# Tuning a minibinder against a Cystobacterineae peptidase-domain protein

The binder covered a surface made of a short helix near the target's N-terminus, an exposed strand edge and several loops bearing charged side chains. The target was a Peptidase S24/S26A/S26B/S26C domain-containing protein from Cystobacterineae, and the binder had 73 residues. Every structure and binding outcome here was computed, and nothing was measured.

Target sequence: MGWMTDALQALTQGKDITVRPRGGSMRGVIEDNQPVTLAPVSPLEVRAGDVVFVRWKGGALLHLVKDATPERVLIGNALGRINGWARRSDVLGRVARIHPRTSGP

Starting binder: SVREQARRFLKNILDPDIDYRSKDLYIDEIEEDGEIYYTVKAYDPKKKRIIATFEMELDGGRYFLTDAYLEYR

The predicted pose of the binder on its target:
């Protein structure tokens, strides 16, 4: 079972979860397979600079909030590319802690 | 199917009213550490270029769109 399914389950239950996301789109902020703790977040508390786990266009992304309005957040990666706007209500959680890469397997 | 799900994500990314042709989607399957994900490039035959690139992952029996970009503005 993959980290996205686990995160979806935990966050929708109001629980924190530590996962190891894959990929290079967040390089410089979160490295491939680096452990991060995701925590539930009130939609109103999300702000630019947060890394969020967010439903967007039928999918789920773990990316940066680049800008925000009262209703929406602009989602993009750490390499300077923009995905687009997502509703604040679709933010499932945010990164509360980024752990050192040497914390294991 | 993978191709059918990719077409659905493409409609969400670009335009839900356009019937994107299956043959204009280039899909690569990648397996790493027991996980399967797909990179998808959508070709526009009128513009003769890739207009969108996205990734989707099979996770827990479901496809998740995990990244997407318009390659053309």
């Amino acid at each position: 079972m993959g980290w996205m399914t686990d995160a979806l389950q935990a966050l929708t239950q109001g629980k924190d979860i530590t996962v190891r996301p894959r990929g290079g789109s967040m390089r410089g902020v979160i490295e491939d397979n680096q452990p991060v703790t995701l925590a539930p977040v009130s939609p109103l508390e999300v702000r630019a600079g947060d890394v969020v786990f967010v439903r967007w266009k039928g999918g789920a992304l773990l990316h940066l909030v680049k800008d925000a309005t009262p209703e929406r957040v602009l989602i993009g990666n750490a390499l300077g590319r923009i995905n687009g706007w997502a509703r604040r209500s679709d933010v499932l959680g945010r990164v509360a802690r980024i752990h050192p890469r040497t914390s294991g397997p | 199917s993978v191709r059918e799900q990719a077409r659905r994500f493409l409609k969400n990314i670009l335009d839900p009213d356009i019937d994107y042709r299956s043959k204009d989607l280039y899909i690569d399957e990648i397996e790493e550490d027991g996980e399967i994900y797909y990179t998808v490039k959508a070709y526009d035959p009128k513009k003769k270029r890739i207009i969108a690139t996205f990734e989707m992952e099979l996770d827990g029996g479901r496809y998740f769109l995990t990244d997407a970009y318009l390659e053309y503005r």

Each mutant was built on the best design so far and compared with it.

## 1. Arginine in place of Tyr37

With arginine in place of Tyr37, the binder was predicted to bind more strongly. The tyrosine, on the binder's second strand, had made no consistent contact, whereas arginine lay against the target's Arg22. Arginines can stack despite their like charges, which may have helped. The binder's Phe64 also reached the target's Leu8, and Asp67 took over from Tyr69 in hydrogen bonding to the target's Asn77. Arg37 was kept.

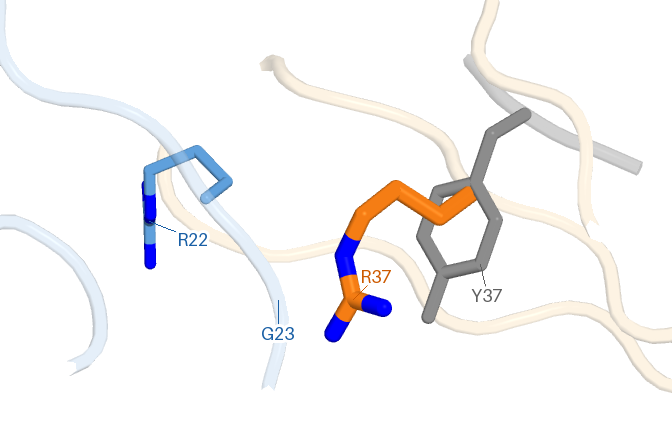
Arginine in place of Tyr37 near the target's Arg22 and Gly23, with the old side chain gray, the new one orange and target residues blue. In every panel, a dashed line is a polar contact in that particular model; the description keeps to bonds found in a majority of the models.

## 2. Glutamine in place of Glu35, alanine in place of Phe64

The binder bearing glutamine at 35 and alanine at 64 was expected to stick far worse, and had no reliable pose. Glu35 had only grazed the target's Arg22, while Phe64, on the fourth strand, had covered the target's Met4 and Leu8. Losing that hydrophobic cover was a plausible cause, though the mutations were not separated.

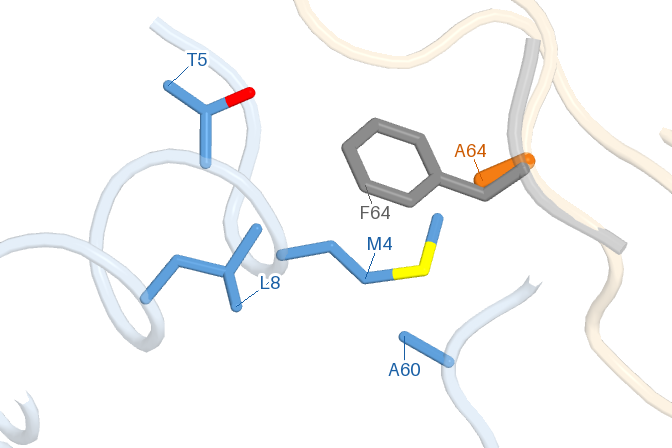
Alanine in place of Phe64, overlaid on the earlier pose by the target's Met4 and Leu8.

## 3. Isoleucine in place of Thr66

Once isoleucine replaced Thr66, predicted binding became much worse. Threonine had rested against the target's Met4, and the mutant could not be placed with confidence. Isoleucine would ordinarily suit a methionine neighbour, so the contacts offered no explanation.

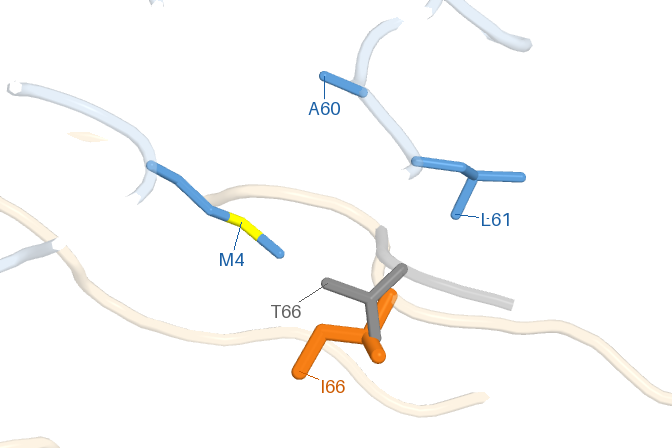
Isoleucine in place of Thr66, near the target's Met4, Ala60 and Leu61.

## 4. Methionine in place of Leu65, leucine in place of Tyr69

Given methionine at 65 and leucine at 69, the binder was predicted to bind far worse, with no dependable pose. Leu65 had nestled against the target's Trp56 and Lys57 and paired backbone to backbone with its Ala60. Tyr69 had leaned on the target's Arg81. Either change could have unsettled this fourth strand.

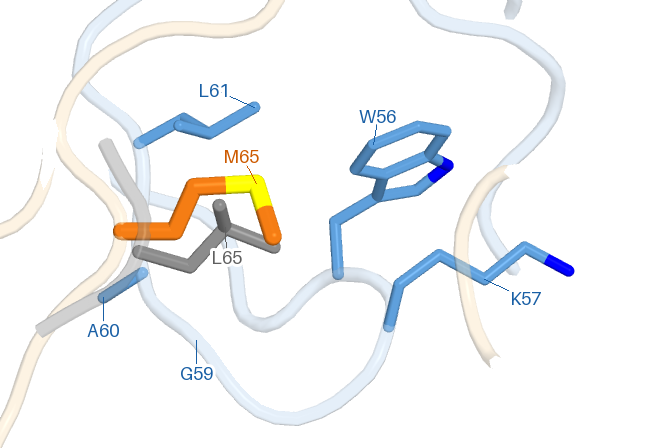
Methionine in place of Leu65, beside the target's Trp56, Lys57 and Ala60.

## 5. Aspartate in place of Glu35, isoleucine in place of Thr66

Aspartate at 35 together with isoleucine at 66 was predicted to enhance affinity. Asp35 had no lasting contact, and Ile66 met the target's Met4 as threonine had. The binder's Tyr69 regained the target's Asn77 and reached its Ile82. Meanwhile, the binder's Asn12 left the target's Lys57, and Glu32 lost a salt bridge to the target's Arg22.

Since Ile66 alone had fared badly, Asp35 apparently made the difference, though its contacts did not show how. Both mutations were carried forward.

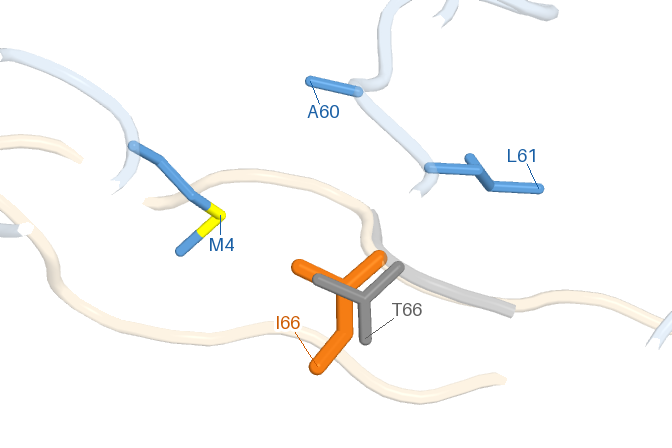
Isoleucine in place of Thr66, with the target's Met4, Ala60 and Leu61.

## 6. Leucine in place of Glu57

For the mutant with leucine in place of Glu57, the modelled interface bound far better. On the binder's third strand, glutamate had touched only the target's Met4, but leucine contacted Trp3 as well. Trading a charge for a hydrophobic side chain probably suited this oily patch.

The binder's Asp33 and Asp35 also engaged the target's Arg22, although Ile66 eased off Met4 and the binder's Glu32 approached the like-charged Asp32 of the target. Leu57 was kept.

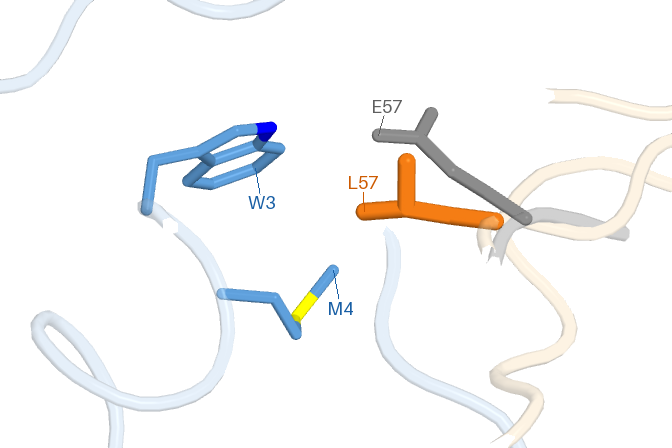
Leucine in place of Glu57, next to the target's Trp3 and Met4.

## 7. Glutamine in place of Asp67

Putting glutamine in place of Asp67 made the binder bind far less strongly in the prediction, and left its position uncertain. Aspartate had hydrogen bonded to the target's Asn83. Glutamine can form such bonds too, so its extra length or missing charge may have been the problem.

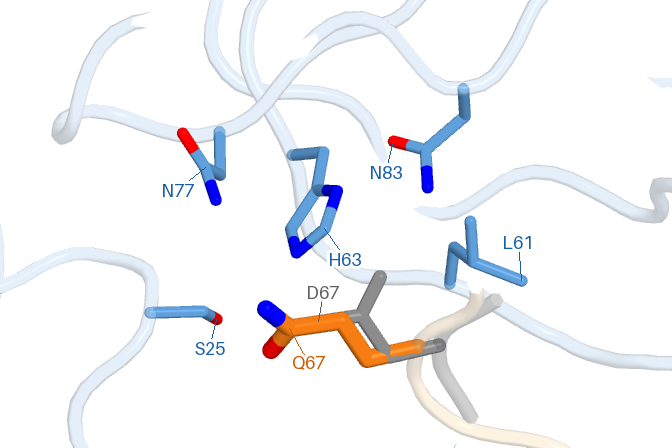
Glutamine in place of Asp67, overlaid on the earlier pose near the target's His63, Asn77 and Asn83.

## 8. Alanine in place of Ile66, lysine in place of Leu70

The binder carrying alanine at 66 and lysine at 70 was predicted to stick much worse, and found no convincing pose. Ile66 had only brushed the target's Met4, Ala60 and Leu61, and Leu70 its Arg81. Lysine might have repelled that arginine, or alanine might have weakened the strand.

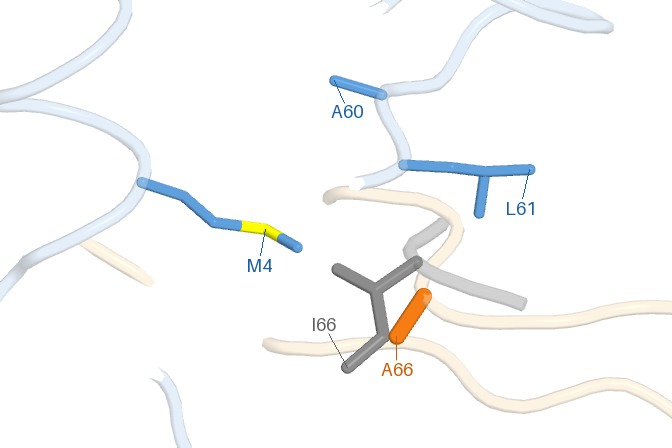
Alanine in place of Ile66, near the target's Met4, Ala60 and Leu61.

## 9. Glycine in place of Glu32, phenylalanine in place of Tyr69

With glycine at 32 and phenylalanine at 69, computed binding was far worse. Phenylalanine still covered the target's Arg81, Ile82 and Asn83, but lacked the hydroxyl to bond with its Asn77. Glycine removed the repulsion from the target's Asp32, yet the binder's Asp33 and Asp35 lost their salt bridges to the target's Arg22. Either mutation could have been responsible.

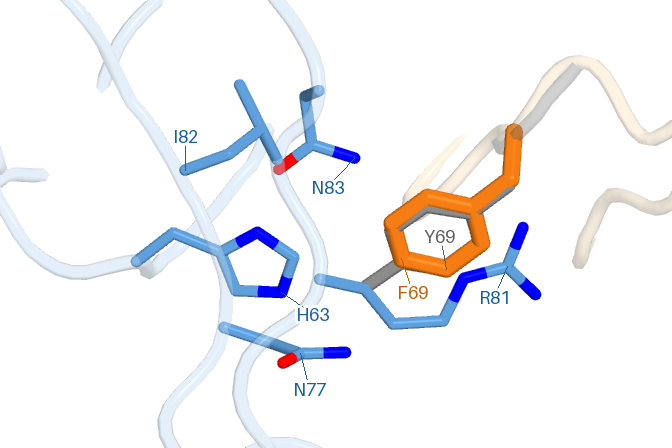
Phenylalanine in place of Tyr69, among the target's Asn77, Arg81, Ile82 and Asn83.

## 10. Leucine in place of Tyr69

Given leucine in place of Tyr69 alone, the binder was expected to bind far worse. Leucine kept contact with the target's Arg81 but gave up Asn77, Ile82 and Asn83. The binder's Glu71 lost its salt bridge to Arg81, and Arg37 left the target's Arg22. A branched, wholly nonpolar side chain may have fitted this largely polar spot poorly.

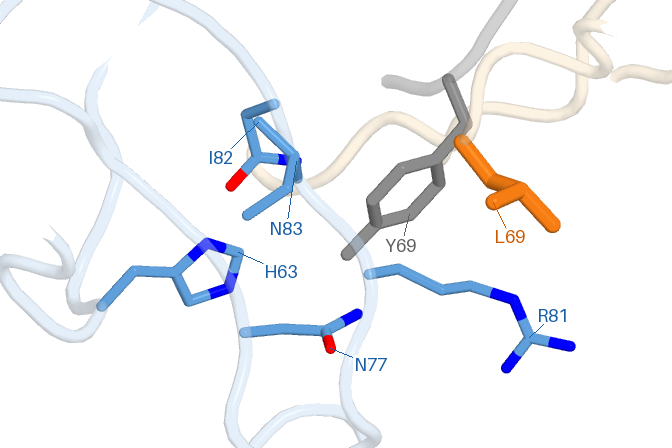
Leucine in place of Tyr69, by the target's Asn77, Arg81 and Ile82.

## 11. Aspartate in place of Phe64

Aspartate in place of Phe64 was predicted to reduce affinity sharply, and no trustworthy pose emerged. The ring had lain across the target's Met4 and Leu8. A small charged group probably could neither cover them nor shed its water cheaply.

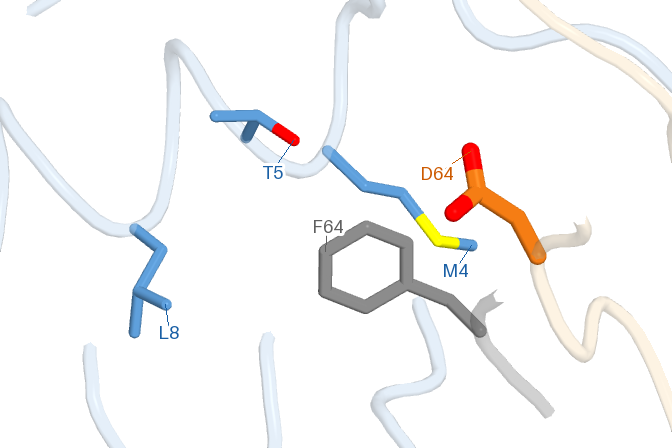
Aspartate in place of Phe64, facing the target's Met4, Thr5 and Leu8.

## 12. Glutamine in place of Arg37

For the mutant with glutamine in place of Arg37, the modelled interface bound much worse. Arginine had pressed against the target's Arg22, which the shorter glutamine scarcely reached. As tyrosine had also failed to hold that contact, arginine's reach and flat, charged tip seemed to matter.

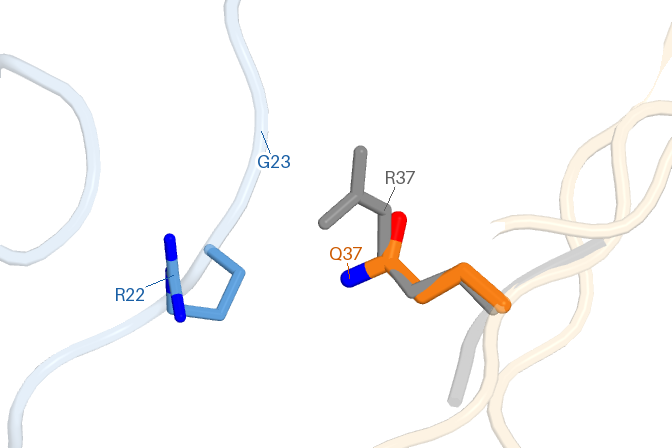
Glutamine in place of Arg37, near the target's Arg22 and Gly23.

## 13. Leucine in place of Asp59

With leucine in place of Asp59, the binder was predicted to bind far less strongly, without a credible pose. Aspartate had hydrogen bonded to the backbone of the target's Trp3, Met4 and Thr5, and to the Thr5 side chain. It probably capped the start of that helix, where free backbone NH groups welcome a negative charge. Leucine cannot do that.

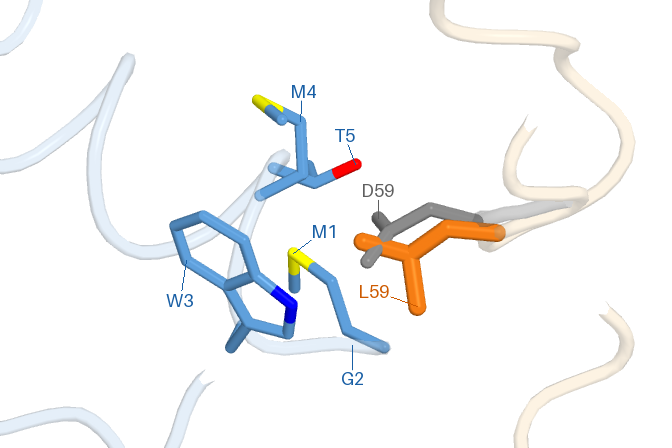
Leucine in place of Asp59, overlaid on the earlier pose by the target's Trp3, Met4 and Thr5.

## 14. Histidine in place of Tyr69

The binder bearing histidine in place of Tyr69 was expected to stick about as well as the best design so far. Histidine held only the target's Arg81, and the binder's Glu71 lost its salt bridge, while Arg37 and Asp67 picked up the target's Gly23 and His63, respectively.

Leucine had shed much the same contacts, so those losses alone did not explain its result. Perhaps a flat, polar ring was what suited Arg81. Tyr69 stayed.

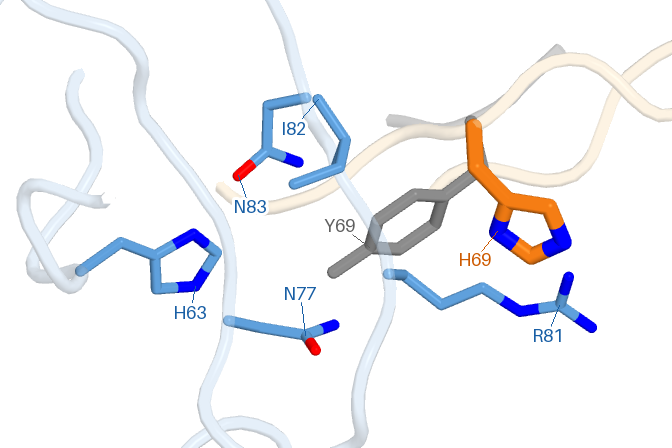
Histidine in place of Tyr69, among the target's His63, Asn77 and Arg81.

## 15. Threonine in place of Ile66

When threonine returned in place of Ile66, predicted binding was about equally good. Both side chains merely skimmed the target's Met4, Ala60 and Leu61, with threonine also brushing His63. Either of these strand-friendly residues seemed adequate in this background, and Ile66 remained.

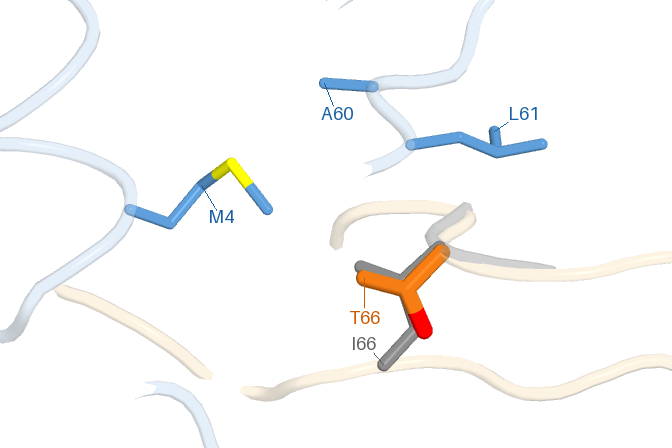
Threonine in place of Ile66, near the target's Met4, Ala60 and Leu61.

## 16. Aspartate in place of Asn12

Given aspartate in place of Asn12, the binder was expected to bind essentially no differently. From the binder's first helix, asparagine had just grazed the target's Lys57 and Gly58. Aspartate grazed Lys57 without forming a salt bridge, so its charge apparently added little. Asn12 was retained.

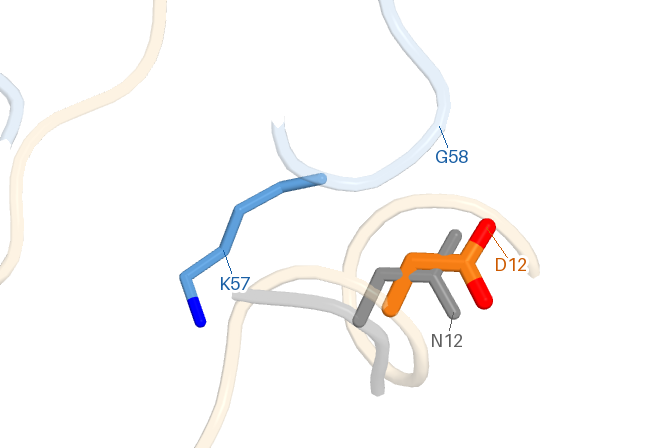
Aspartate in place of Asn12, near the target's Lys57 and Gly58.

## 17. Tryptophan in place of Phe64, proline in place of Leu65

Tryptophan at 64 with proline at 65 was predicted to cut affinity steeply, leaving the pose unresolved. Proline lacks a backbone NH and could have broken the pairing with the target's Ala60. Tryptophan might also have crowded the target's Met4 and Leu8, where phenylalanine had fitted.

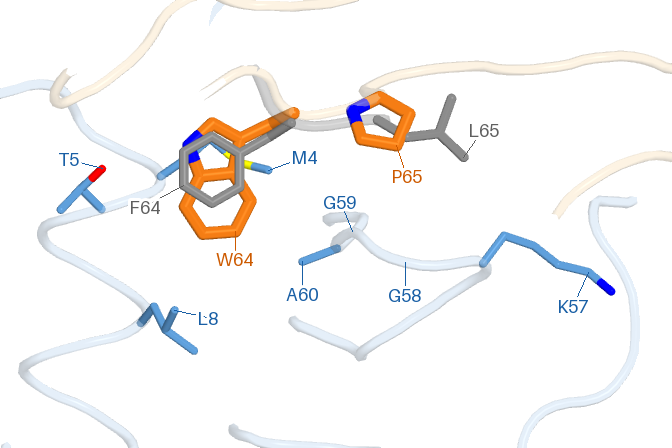
Tryptophan in place of Phe64 and proline in place of Leu65, by the target's Met4, Leu8 and Ala60.

## 18. Glutamine in place of Leu65, threonine in place of Glu71

For the mutant with glutamine at 65 and threonine at 71, modelled binding was far worse, with no settled pose. Leu65 had rested on the target's Lys57 and Gly59, and Glu71 had formed a salt bridge with its Arg81. That bridge had been dispensable in the histidine mutant, which cast suspicion on position 65 without proving it.

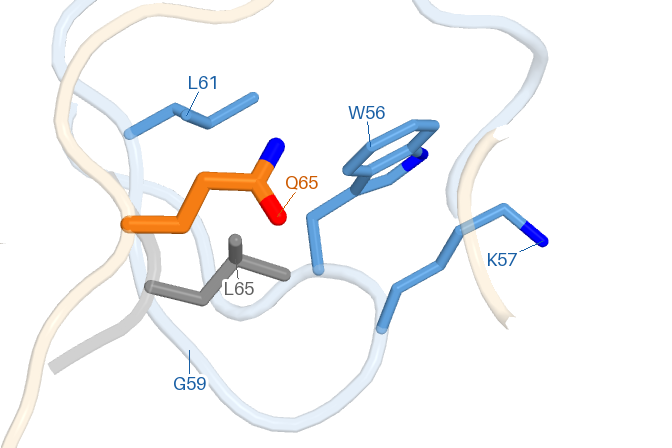
Glutamine in place of Leu65, near the target's Trp56, Lys57 and Gly59.

## 19. Aspartate in place of Leu65

With aspartate in place of Leu65, the binder was predicted to bind far less strongly and could not be reliably positioned. The target's nearby Lys57 did not rescue it. Leucine had probably supplied a close nonpolar fit beside the backbone pairing with the target's Ala60, and aspartate is both charged and a poor strand former.

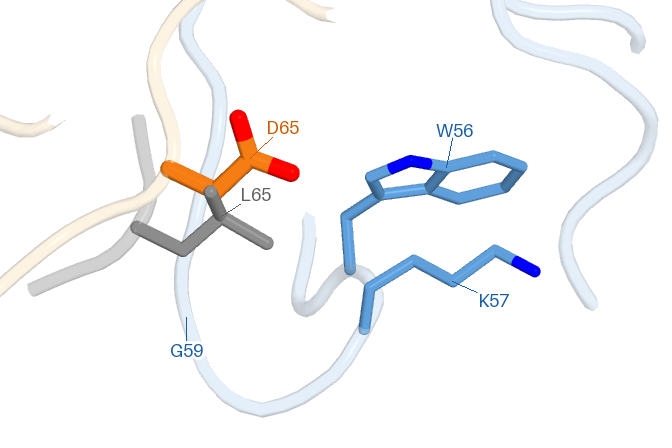
Aspartate in place of Leu65, beside the target's Trp56, Lys57 and Gly59.

## What this target wants from a binder

The best design overall was mutant 6, carrying Asp35, Arg37, Leu57 and Ile66. It was predicted to bind far better than the starting binder, with a confidently modelled interface.

Final binder: SVREQARRFLKNILDPDIDYRSKDLYIDEIEEDGDIRYTVKAYDPKKKRIIATFEMLLDGGRYFLIDAYLEYR

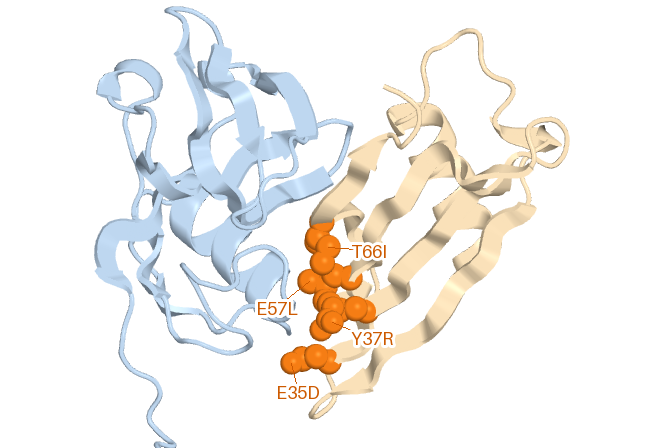
The final complex, with the target pale blue, the binder pale orange and side chains that differ from the start as orange spheres.

At the target's N-terminal helix, the predictions favored hydrophobic cover for Trp3, Met4 and Leu8 from the binder's Leu57 and Phe64, with Asp59 capping the helix. Along the binder's fourth strand, they favored Leu65 pairing with the target's Ala60, a short Asp67 bonding to its Asn83, and a polar ring at 69, tyrosine or histidine, against its Arg81. Around the target's Arg22, they favored Arg37 alongside the binder's acidic Asp33 and Asp35.

In the final background, the binder tolerated aspartate at 12 and threonine at 66. The predictions argued against aspartate at 64 or 65, leucine at 59 or 69, and glutamine at 37 or 67. Every mutant that replaced Phe64 or Leu65 was predicted to bind far worse, although most carried another mutation too.